# Side-chain swaps in a minibinder against a DUF424 family protein

The target is a DUF424 family protein from the DPANN group.

Target sequence: MLVKIHKAEDRKIVSIADKDIIGKEFEEGEKYLKISEYFYNGEEMEEEKILELLKSTNSANIVGENAIKFAIDNSIIEEDHILKVEGVPCAIVIFDES

Starting binder sequence: SLSVDEIIKEFRKNGYYNAANVVLITKGEIPRLSERARIDIVWQVASNIDDVDKGKEVIYALIDALIKDEKLKEEAKRVVESVAEQKRAQ

All structures and outcomes here are a model's predictions, not laboratory measurements.

## Binder helix 2 and the following loop

The first variant has glutamine in place of the binder's Glu29, isoleucine in place of Arg32 and phenylalanine in place of Leu33. The originals contact the target's His81, Ser98 and Ile94/Asp96, respectively. It is predicted to bind about as well as the starting design, which remains the template for further swaps. Hydrogen bonds to His81 and Ser98 disappear, suggesting that neither is essential.

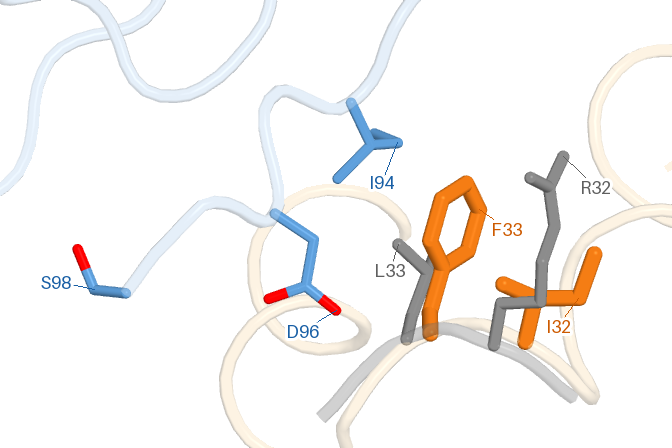
Phe33 and Ile32 near target Ile94, Asp96 and Ser98, with old side chains gray, new ones orange and target residues blue. These views use one predicted model apiece and draw its polar contacts as dashes; the text follows the consensus of the predictions, so the two can differ.

Next, phenylalanine replaces Ile25, which lies against target Leu83, Cys90, Ala91 and Ile92, and glycine replaces Ala37, beside target Asp96. Predicted binding is about as tight as the template's, and neither swap is kept. The ring reaches only Leu83 and Cys90, so extra bulk apparently adds little.

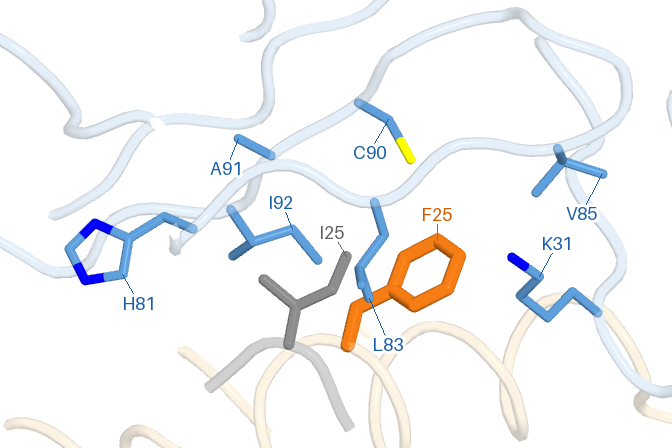
Phenylalanine in place of Ile25, by target Leu83, Cys90, Ala91 and Ile92.

## Helix 3 and its flanking contacts

Lysine replaces Arg36, which sits near the like charge of target Arg11, and methionine replaces Ile41, against target Ile94. Predicted binding is up, and this becomes the template. Lys36 remains near Arg11 but forms a salt bridge with target Asp10, plausibly offsetting the repulsion, while Met41 retains the Ile94 contact. Neither swap is tested alone.

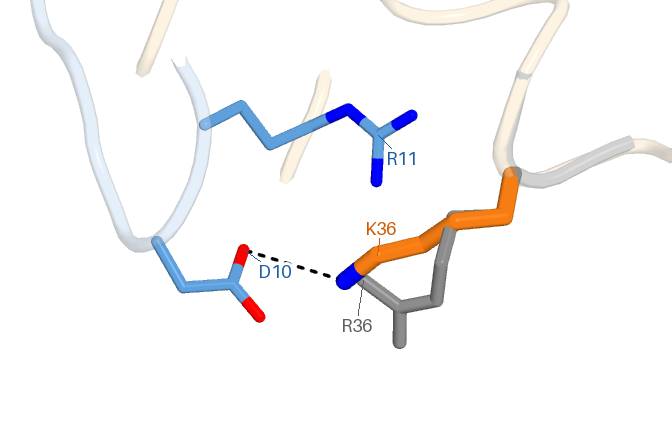
Lysine in place of Arg36, by target Asp10 and Arg11.

Glutamine replaces Asn18, hydrogen-bonded to the target's Lys34 backbone; methionine replaces Trp43, spread over target His6 to Ala8 and Arg11 to Ile13; and glutamate replaces Lys68, which has no stable target contact. The variant is predicted to bind better, and all three carry forward. Gln18 keeps the bond and adds packing with target Tyr32, while Met43 covers less of the patch. The added packing may help, but the credit cannot be divided.

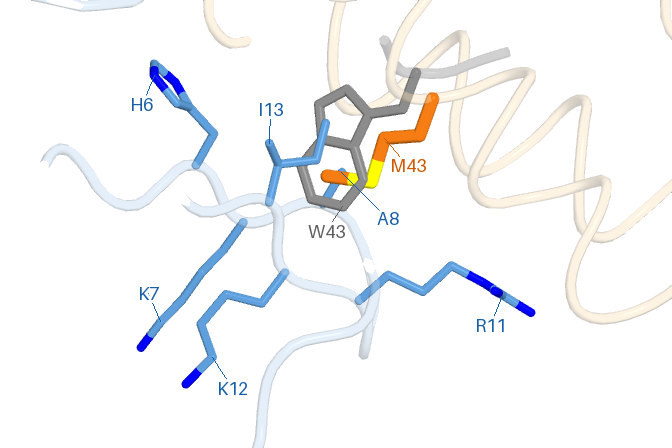
Methionine in place of Trp43, by target His6 to Ala8 and Arg11 to Ile13.

Asparagine replaces both Thr26, against target Ile92, and Ser34, hydrogen-bonded to target Asp96. Serine replaces Gln44, which bonds to target Ser59 and Asn61 and touches Ile13 and Ile92. Modelled binding is far weaker than the template's, and the swaps are dropped. The asparagines find new hydrogen bonds, but Ser44 holds only Asn61. It is probably too short for this site, although the other swaps may contribute.

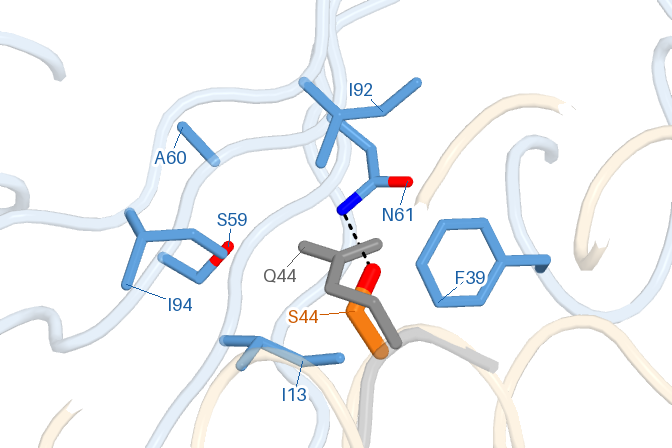
Serine in place of Gln44, by target Ile13, Ser59, Asn61 and Ile92.

## The target's first strands and Glu9 loop

Glycine replaces Lys54, which lacks a stable target contact, and threonine replaces Ser82, on helix 5 against target Ala8. Predicted binding is flat, so the template stands. Thr82 adds a hydrogen bond to target Glu9, with no evident net benefit.

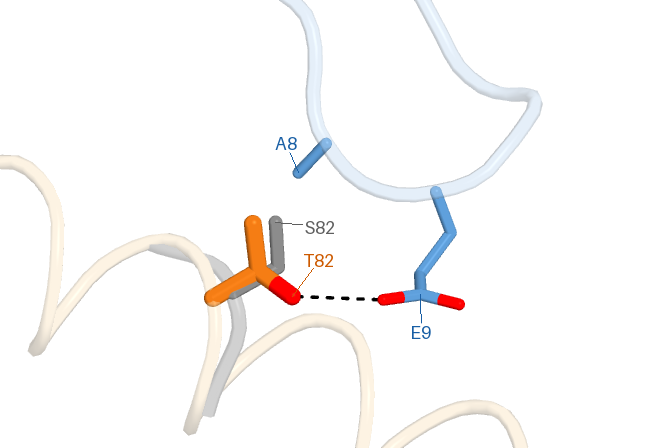
Threonine in place of Ser82, by target Ala8 and Glu9.

Threonine replaces Val22, aspartate Glu29, alanine Ser34 and lysine Met43. The originals meet target Ile92, His81, Asp96 and the patch around Ile13, respectively. The variant is predicted to bind worse and is discarded. Asp29 and Ala34 lose their predecessors' hydrogen bonds, and Lys43 brings a positive charge against target Arg11 and Lys12. Any of these could be responsible.

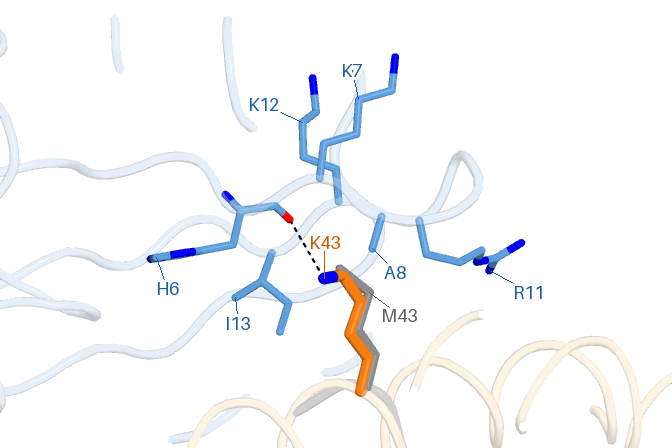
Lysine in place of Met43, by target His6, Arg11, Lys12 and Ile13.

## The edges of the interface

Glutamate replaces Arg12, salt-bridged to target Glu30; isoleucine replaces Glu29, bonded to target His81; and asparagine replaces Ser47, against target Phe39. Expected affinity roughly matches that of the template, which stays. Asn47 still touches Phe39, and Ile29 meets target Ile94. The lost salt bridge seems dispensable, as exposed ion pairs often are.

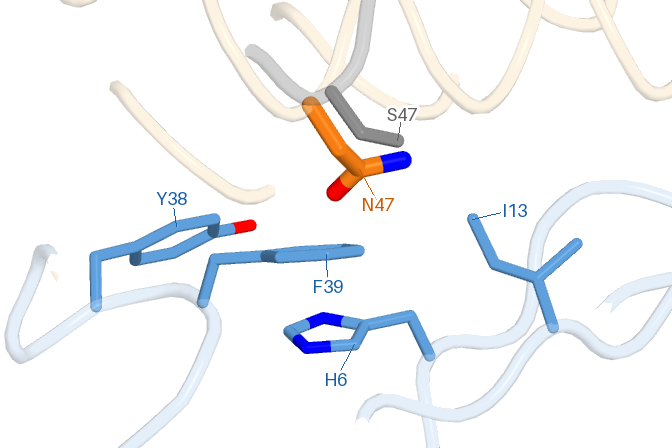
Asparagine in place of Ser47, by target Tyr38 and Phe39.

Methionine replaces Ile39, against target Arg11, and tryptophan replaces Gln86, bonded to the target's Lys7 backbone. Predicted binding is down, and both are rejected. Met39 only grazes Arg11, and the salt bridge from binder Glu75 to Arg11 disappears. Trp86 trades its hydrogen bond for packing on target His6, perhaps a poor exchange.

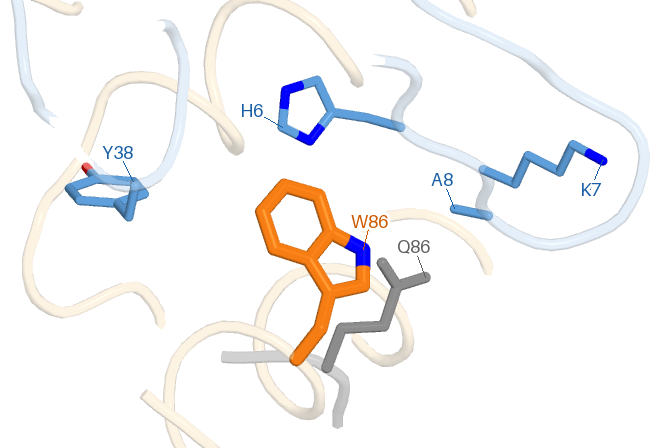
Tryptophan in place of Gln86, by target His6, Lys7 and Tyr38.

## The binding face of helix 3

Serine replaces Asn21, bonded to the target's Tyr32 backbone, and glycine replaces Ala37, beside target Asp96. Lysine replaces Met43 and tyrosine replaces Gln44, both against target Ile13. The variant is predicted to bind far worse and is set aside. Ser21 keeps its bond, but Lys43 covers less surface. Tyr44 packs widely yet loses the hydrogen bond to target Asn61, suggesting that fit matters more than contact area, though no swap is isolated.

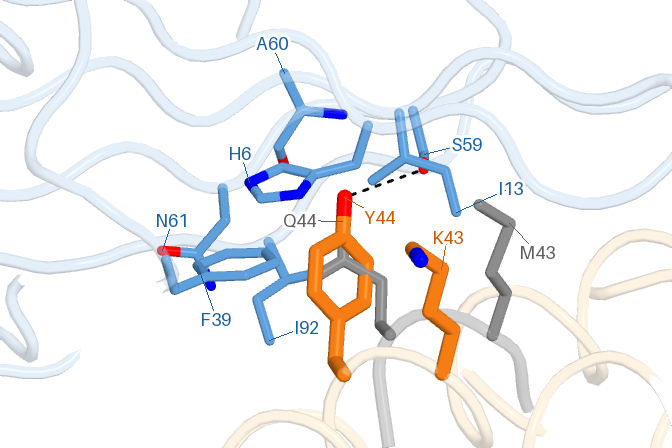
Tyr44 and Lys43, by target Ile13, Phe39, Ser59 and Asn61.

Tyrosine replaces Ala37, beside target Asp96; threonine replaces Asp40, salt-bridged to target Arg11; and tryptophan replaces Val79, against target Glu9. Modelled binding is much weaker than that of the template, which is retained. Tyr37 bonds to the Asp96 backbone, while binder Ser34 loses its hold there. Thr40 forfeits the salt bridge and Trp79 lies along target Ala8 to Arg11, so lost charge pairing or crowding may be responsible.

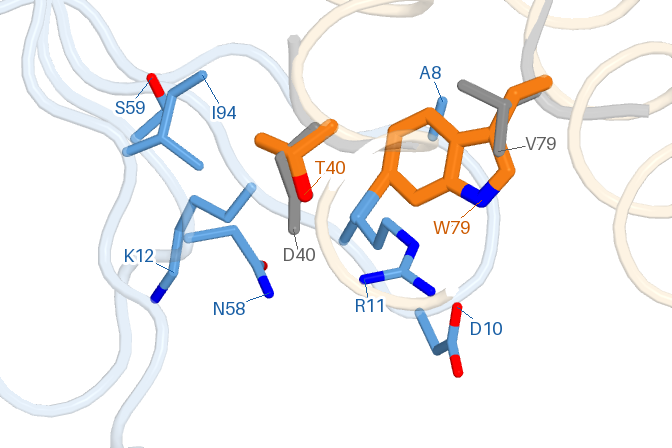
Thr40 and Trp79, by target Ala8, Asp10, Arg11 and Asn58.

Tyrosine replaces Ala37, isoleucine Met41, phenylalanine Met43 and threonine Ser82. The originals touch target Asp96, Ile94, the Ile13 patch and Ala8, respectively. Predicted binding is up, making this the template. Phe43 regains target His6 and Lys12, Tyr37 bonds to the target's Glu97 backbone, and Thr82 bonds to Glu9. A flat ring spanning the patch is a plausible contributor, although the starting tryptophan made the same contacts.

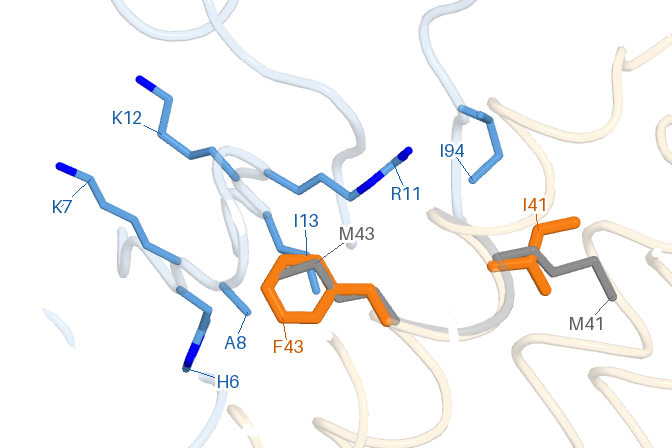
Phe43 and Ile41, by target His6, Ala8, Arg11, Ile13 and Ile94.

Valine replaces both Ile25, on the target's Leu83 and Ile92 surface, and Asn48, against target Phe39. Asparagine replaces Phe43, on the Ile13 patch, and aspartate replaces Gln86, bonded to target Lys7. The variant is predicted to bind worse and is not kept. Val25 retains only Leu83, Asn43 only Ile13, and the other two scarcely reach the target. Lost packing is the likely cost.

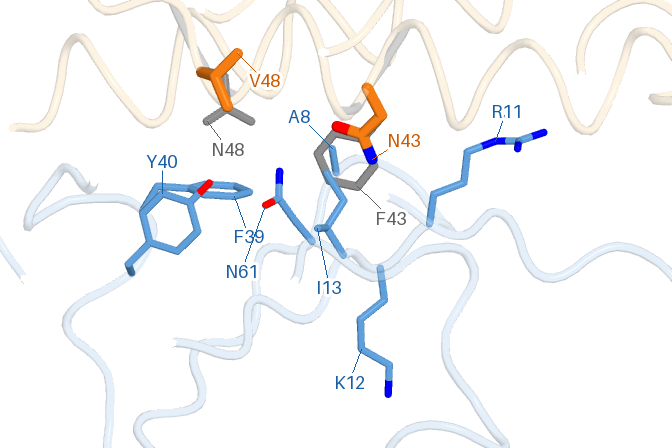
Asn43 and Val48, by target Ile13, Phe39 and Asn61.

## Around target Arg11, Ile94 and His81

Phenylalanine replaces Tyr37, bonded to the target's Glu97 backbone, and aspartate replaces Glu75, salt-bridged to target Arg11. Expected binding is about as tight as before, leaving the template unchanged. Both interactions vanish while Phe37 still rests on target Asp96, so neither appears necessary.

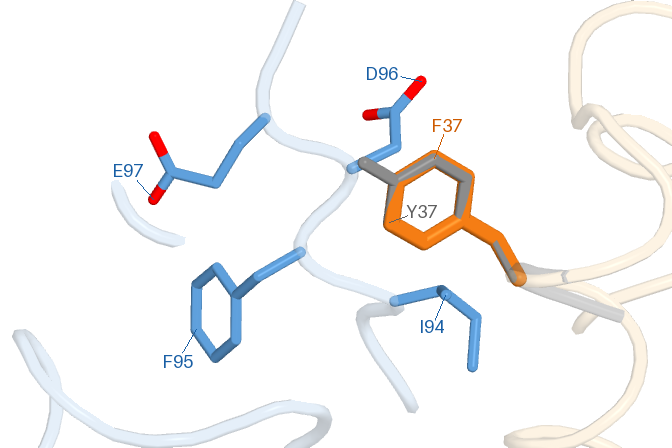
Phenylalanine in place of Tyr37, by target Asp96 and Glu97.

Methionine replaces Leu33 and Ile41, both against target Ile94. Valine replaces Ile39, against target Arg11, and leucine replaces Phe43, on the Ile13 patch. Predicted binding is sharply down, and the swaps are dropped. Leu43 loses target His6, Lys7 and Lys12, and Met33 loses Asp96. Reduced coverage may matter, but an earlier template fared well with methionine at 41 and 43, so the contacts do not fully explain the drop.

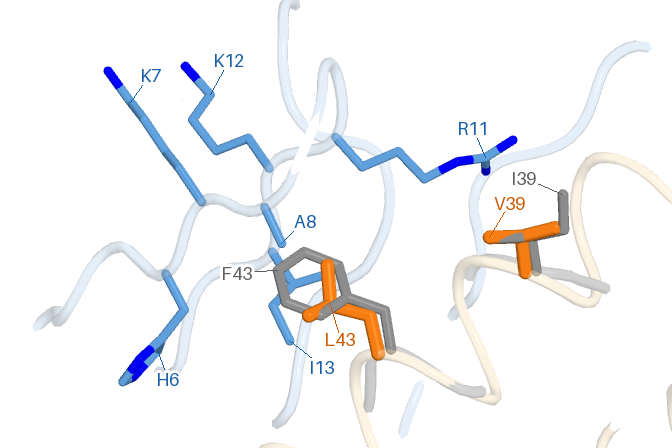
Leu43 and Val39, by target Ala8, Arg11 and Ile13.

Leucine replaces Glu29 and alanine replaces Arg32, which now only brush target His81 and Asp96, respectively. The variant is predicted to bind about the same, and the template stands. Leu29 settles against His81 to little effect, consistent with a tolerant rim.

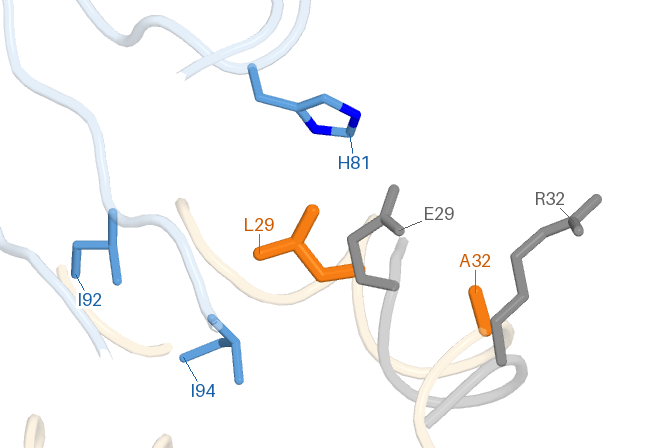
Leu29 and Ala32, by target His81, Ile92 and Ile94.

## What the target favors

The best design is the template that introduced Phe43. It differs from the start by Gln18, Lys36, Tyr37, Phe43, Glu68 and Thr82, and is predicted to bind far better, with a confidently modelled interface.

Final binder sequence: SLSVDEIIKEFRKNGYYQAANVVLITKGEIPRLSEKYRIDIVFQVASNIDDVDKGKEVIYALIDALIEDEKLKEEAKRVVETVAEQKRAQ

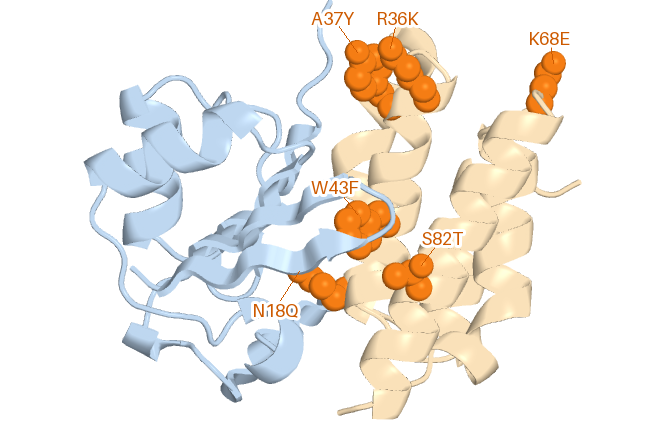
The final complex, with the target pale blue, the binder pale orange and side chains changed from the start as orange spheres.

Because the swaps come in groups, preferences at single positions are inferences. The predictions favor glutamine at binder position 44, bonding to target Ser59, Ala60 and Asn61, and a broad or flexible nonpolar side chain at 43 over target Ile13, with phenylalanine in the best design. They favor Asp40 and Ile39 against target Arg11, and Gln86 at the Lys7 backbone. Binder Val22, Ile25, Thr26, Leu33 and Ile41 cover the largely nonpolar target surface from Leu83 to Ile94. Binder positions 12, 29, 32 and 47 appear more tolerant.

The predictions disfavor variants with serine or tyrosine at 44; lysine, asparagine or leucine at 43; threonine at 40 together with tryptophan at 79; or replacements for Ser34, Ile39 or Gln86. Overall, they favor preserving the close fit of helix 3 over adding contacts at the rim.